Researcher: A tyrosine in the target's tail rests against a leucine near the start of our 93-residue minibinder. The target is a DUF3850 domain-containing protein from a marine sediment metagenome.

Target: MTIHFLKTDHETYRNMESGEKTFDYRKNDRDFKVRDKVTLRDYFPDIRGRYTQEYDVYGSSIDFEITYILYGGKYGLPDNYCIMQLKRLRGMYYG

Starting binder: GLTEKDVEKIVKNGSVEEVWDLLSDVRNNPRFLIVVIKTAIERFKKTKDKTLKKIIVYSARSILAKNYKREKDPEILKQYDELFDAIEEVKKQ

Backbone model:
């Protein structure tokens, strides 16, 4: 079981954060497996974190578990790509 | 139930994956969150574990920032400010 820290473009990050998007499509270059953990990092490549409307750009991230992977090579998906279903982690101990 | 001492022991002795899981589990509890992040930083200072660094700089920082926006207790906010400073020092290492 592995923790993957992935750069994510800002548009995708916002949609994943809101729950509008629940999957991630990318190159399968890290041996992604079901039940692996994923931290998506909000990536702004050109400004020191005060560039846009994002609250805490250089430190912003969200955490998921991979619950399903569609590997490439079928349905028109390239062989070296995959689509990962990501379940948002919500926490258990409130205080 | 889970105590602050239990939380501290898990962060000191557990795998980095267990630390990541615990951080996720306690993300909405200010007191447990403070213990996890403080103890994780102390562990990083001793071990220099690269995965733990990423957990602190990315996951912990983001959770802390979200909690900061909704926190009203000035004593908790002061502790959060101290943790932000400590996380910046971790990031530089």
């Amino acid at each position: 079981m592995t923790i993957h820290f992935l750069k994510t473009d800002h548009e995708t990050y916002r949609n994943m954060e809101s729950g509008e998007k629940t999957f991630d499509y990318r190159k399968n270059d890290r041996d992604f497996k079901v039940r692996d953990k994923v931290t998506l990092r909000d990536y702004f490549p050109d400004i020191r974190g005060r560039y846009t409307q994002e609250y805490d750009v250089y430190g912003s991230s969200i955490d998921f578990e991979i619950t399903y992977i569609l590997y490439g090579g079928k349905y028109g998906l390239p062989d070296n790509y995959c689509i990962m279903q990501l379940k948002r982690l919500r926490g258990m101990y409130y205080g | 139930g889970l105590t602050e001492k239990d939380v501290e022991k898990i962060v000191k002795n557990g795998s980095v994956e267990e630390v990541w899981d615990l951080l996720s589990d306690v993300r909405n509890n200010p007191r447990f969150l403070i213990v996890v992040i403080k103890t994780a930083i102390e562990r990083f200072k001793k071990t220099k574990d690269k995965t733990l660094k990423k957990i602190i700089v990315y996951s912990a920082r983001s959770i802390l920032a979200k909690n900061y926006k909704r926190e009203k207790d000035p004593e908790i906010l002061k502790q959060y400010d101290e943790l932000f400073d400590a996380i910046e020092e971790v990031k530089k290492q």

Modeller: Structures and outcomes here are all computed, with nothing measured in a lab. The binder's helices 2 and 4 cover the target's strands, while the loop after helix 2 follows its tail. Residues are the binder's unless I say target, and changes carry forward only when a design becomes the running best.

Researcher: Suppose someone swaps in D25->Y/I63->L. Is that an upgrade for binding?

Modeller: No, a predicted downgrade. D25, in helix 2, pairs backbone to backbone with target M92 and Y93, while I63, in helix 4, grazes target D63. Tyrosine may crowd the tail, but the new placement is too uncertain to tell.

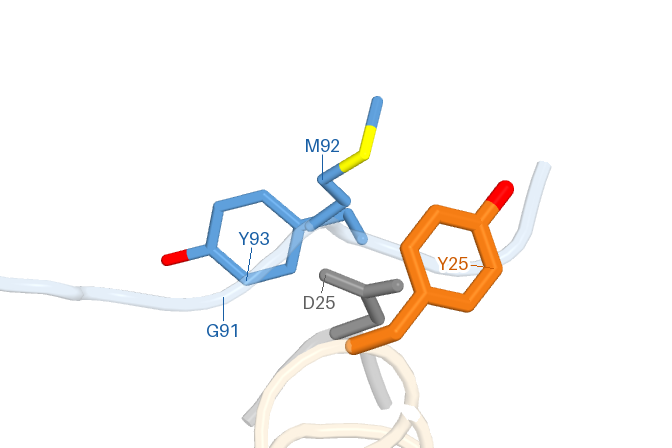
D25->Y near target G91, M92 and Y93, with the old side chain gray, the new one orange and target residues blue. Only one of the repeated predictions is pictured each time, with dashes for its possible hydrogen bonds; only those that persist from model to model count as bonds in the text.

Researcher: Briefly: Y58->F/I63->K and binding?

Modeller: A large predicted improvement, and the new running best. In helix 4, F58 gives up tyrosine's hydrogen bond to target R41 but still packs against target F5 and R41. K63 forms a salt bridge with target D63, which R27 releases. Charge pairing plausibly helps, though neither change is tested alone.

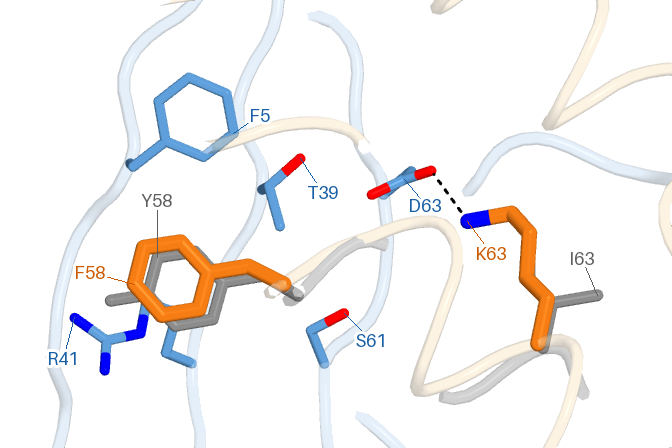
Y58->F/I63->K with target F5, T39, R41, S61 and D63.

Researcher: Is it correct that D25->N/R27->Y outperforms the running best?

Modeller: No, it is predicted to underperform. N25 loses the backbone pairing with the tail. In the loop, Y27 still lies against target R90 and G91 but lacks arginine's hydrogen bond to the target's L89 backbone. Either could matter.

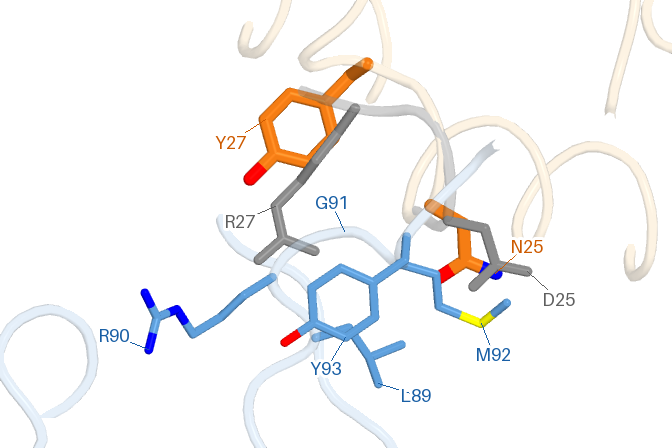
D25->N/R27->Y with target L89 through Y93.

Researcher: Would S62->W/E88->Q be an upgrade?

Modeller: No, a steep predicted downgrade, with no reliable placement. S62, in helix 4, nestles against target S60 and S61, hydrogen-bonding to the latter's backbone, so tryptophan may not fit. E88, in helix 5, has no lasting target contact.

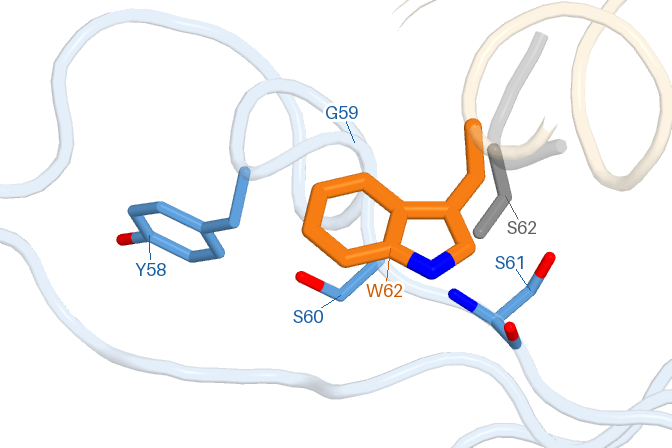
S62->W beside target Y58, G59, S60 and S61.

Researcher: E17->N/N29->F and binding?

Modeller: Badly impaired, the model predicts. E17, in helix 2, leans on target I3 and K37, and N29, in the loop, on target Y94. The variant docks too uncertainly to show what shortening one or enlarging the other does.

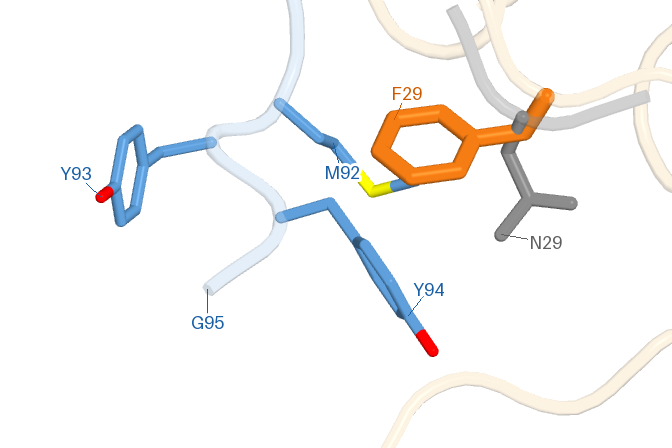
N29->F beside target M92 through G95.

Researcher: Does K54->F/S62->N outperform the running best?

Modeller: No, it is predicted to fall far short, without a trustworthy arrangement. K54, in helix 4, packs against target F5, a contact phenylalanine might seem to suit. Position 62 grows again, so crowding is possible but unproven.

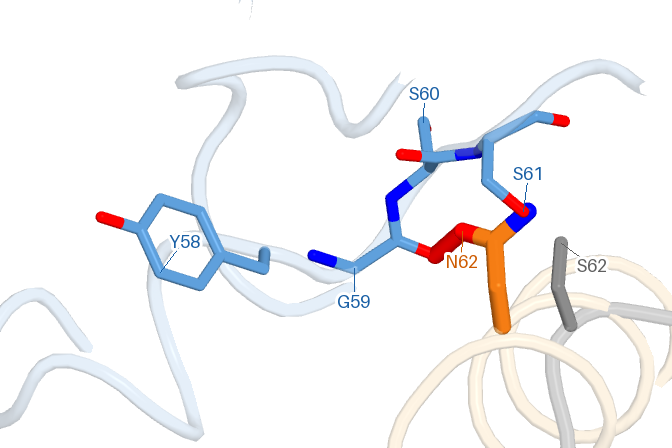
S62->N beside target Y58, G59, S60 and S61.

Researcher: Suppose we take R27->Q/V36->A. An upgrade?

Modeller: Yes, a predicted upgrade, and the new running best. Q27 keeps the hydrogen bond to the target's L89 backbone, and N28 regains one to the target's R90 backbone. Removing positive charge beside that arginine may help. Position 36, in helix 3, stays off the interface, but could contribute indirectly.

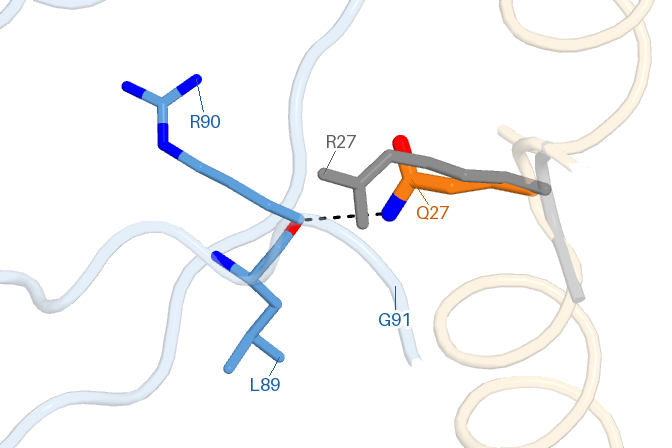
R27->Q beside target L89, R90 and G91.

Researcher: Briefly: D25->E/N28->Y?

Modeller: It impairs predicted binding. E25 preserves aspartate's contacts with the tail. Y28 packs against target R90 and Y94 but loses the loop asparagine's backbone hydrogen bond. The ring may suit this spot poorly.

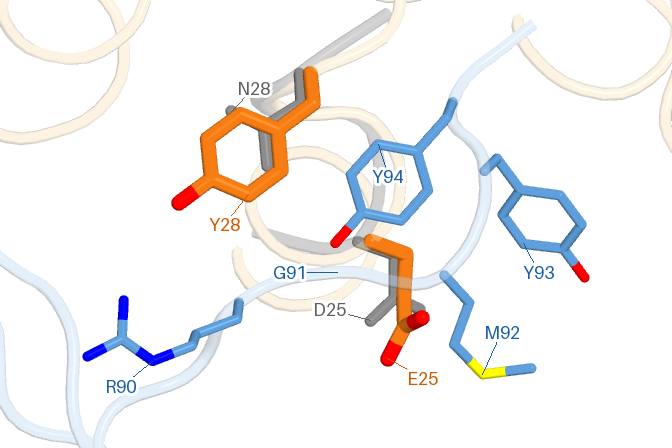
D25->E/N28->Y with target R90 through Y94.

Researcher: Is it correct that D21->N/N28->Y beats the running best?

Modeller: No, it underperforms in the prediction. Neutralizing D21, in helix 2, removes its salt bridge with target K37. Y28, now against target G91 and Y94, again lacks the hydrogen bond, so there are two plausible costs.

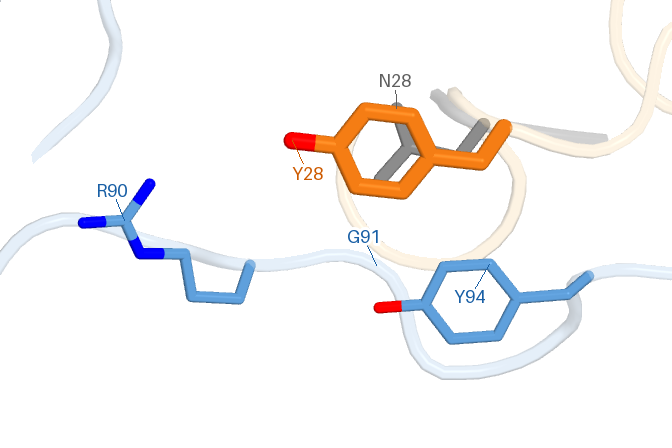
N28->Y beside target R90, G91 and Y94.

Researcher: Would E17->I/K91->S be an upgrade?

Modeller: Yes, a predicted upgrade that becomes the running best. I17 keeps the contact with target I3 and adds target M1, greasy neighbours that probably prefer isoleucine to a charge. In helix 5, S91 gives up lysine's packing and hydrogen bond with target Y58. Their separate effects are unknown.

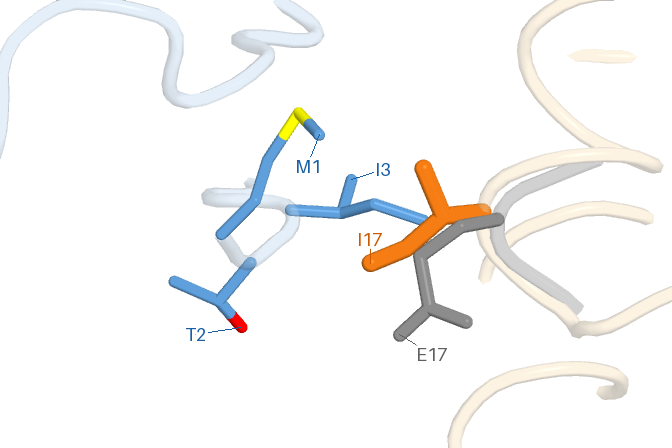
E17->I beside target M1, T2 and I3.

Researcher: Q27->Y/K66->Y and binding?

Modeller: Predicted binding suffers. Y27 loses the hydrogen bond to the target's L89 backbone. In helix 4, Y66 removes a positive charge near target R88, but also lysine's hydrogen bond to the target's S61 backbone, and makes no lasting contact instead.

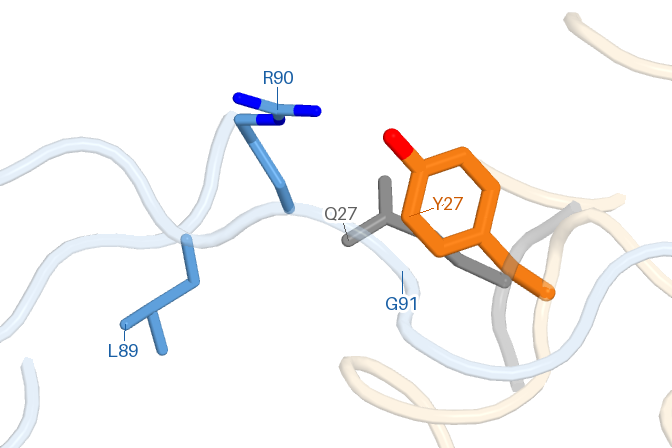
Q27->Y beside target L89, R90 and G91.

Researcher: Does N28->D/E88->L outperform the running best?

Modeller: No, predicted performance is on par. D28 stays against target Y94 without bonding to the target's R90 backbone, and L88 remains off the interface. That bond looks dispensable, so tyrosine's bulk may better explain the earlier setbacks at 28.

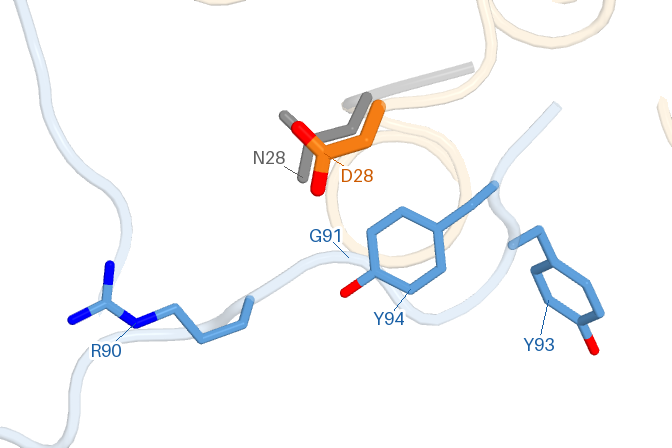
N28->D beside target R90, G91, Y93 and Y94.

Researcher: Suppose someone swaps in T51->I/S62->P. An upgrade?

Modeller: More of a wash, as modelled. Position 51, in helix 4, only brushes target I3 and F5 either way. P62 loses serine's hydrogen bond but packs against target G59, S60 and S61. Compactness may matter more here than the hydroxyl.

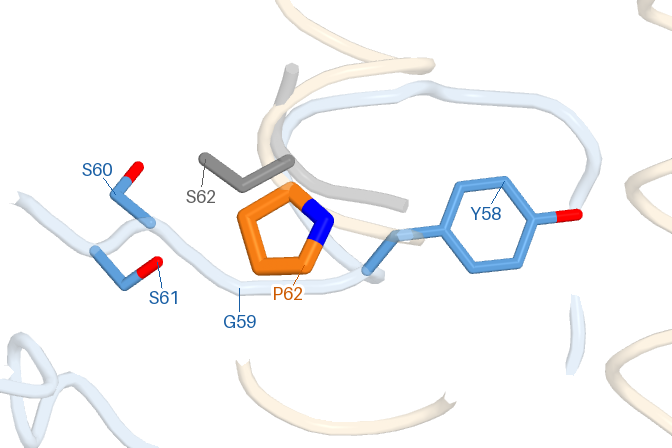
S62->P beside target Y58, G59, S60 and S61.

Researcher: Briefly: Q27->Y/S59->R?

Modeller: It sharply impairs predicted binding, leaving no dependable placement. Q27's hydrogen-bonding amide is gone. S59, in helix 4, sits lightly against target T39, S61 and D63, where arginine might pair with the acid but may lack room.

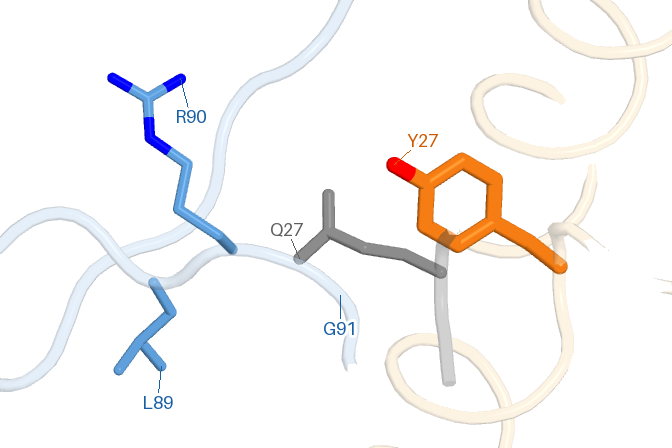
Q27->Y beside target L89, R90 and G91.

Researcher: Is it correct that Q27->D/T51->S outperforms the running best?

Modeller: No, it is predicted to trail far behind. D27 merely grazes target G91, losing the packing on target R90 and the bond to the target's L89 backbone. Aspartate is shorter and cannot donate that bond. S51 only skims target F5, and I55 loses its packing there.

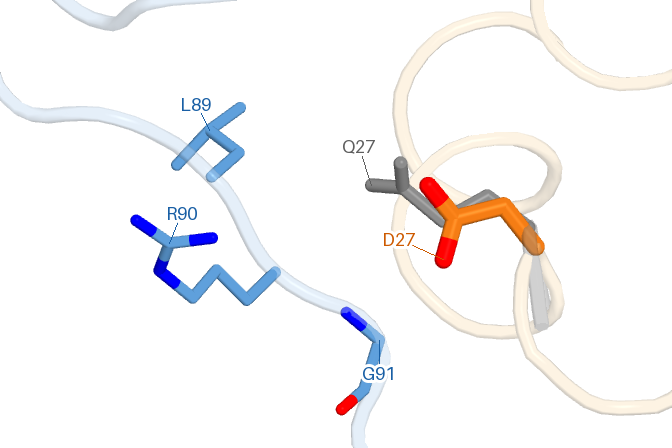
Q27->D beside target L89, R90 and G91.

Researcher: Would S24->V/N29->H be an upgrade?

Modeller: No, a predicted wash. In helix 2, V24 trades a hydrogen bond to target D63 for packing against it and target L89. H29 spreads from target Y94 to Y93 and G95. Q27 and N28 lose their backbone bonds, perhaps offset by the added packing.

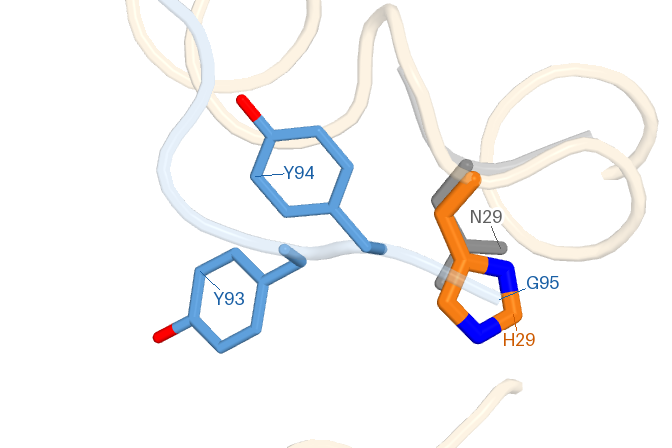
N29->H beside target Y93, Y94 and G95.

Researcher: V57->I/F58->H and binding?

Modeller: No predicted effect. Position 57, in helix 4, stays clear of the target. H58 keeps phenylalanine's packing against target F5 and R41 and its backbone bond to target S61, suggesting either flat ring serves.

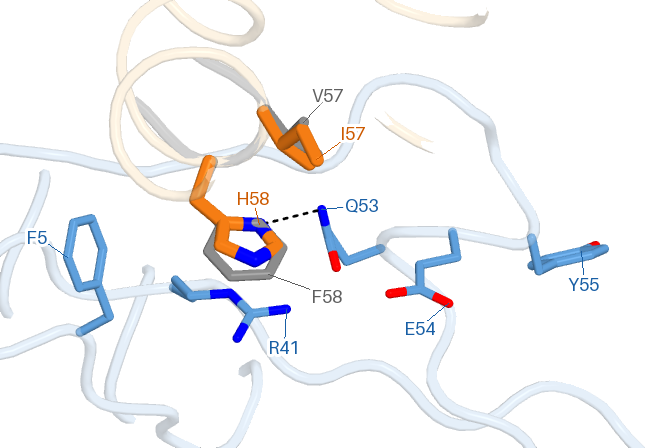
V57->I/F58->H with target F5, R41, Q53, E54 and Y55.

Researcher: Which design is best overall?

Modeller: The one carrying E17->I/R27->Q/V36->A/Y58->F/I63->K/K91->S, predicted to bind far better than the start, with a confidently modelled interface.

Final binder: GLTEKDVEKIVKNGSVIEVWDLLSDVQNNPRFLIVAIKTAIERFKKTKDKTLKKIIVFSARSKLAKNYKREKDPEILKQYDELFDAIEEVSKQ

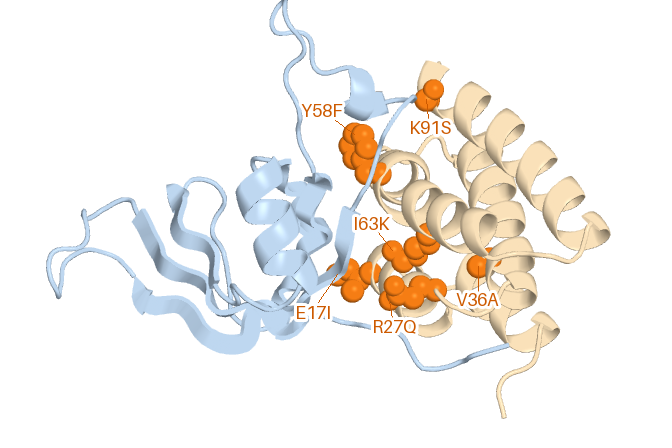
The final complex, with the target pale blue, the binder pale orange and side chains that differ from the start as orange spheres.

Researcher: What does this target want from a binder?

Modeller: The predictions favor nonpolar packing across its strands: I17 by target M1 and I3, the unchanged W20 over target I3, K37 and L89, and phenylalanine or histidine at 58 against target F5 and R41. They favor opposite charges alongside, K63 for target D63 and D21 for target K37. Along the tail, they favor aspartate at 25, glutamine at 27 and a modest side chain at 28. Keep 59 and 62 compact, and avoid tyrosine at 25, 27 or 28 and aspartate at 27. Because the changes come in pairs, each single-position preference remains an inference.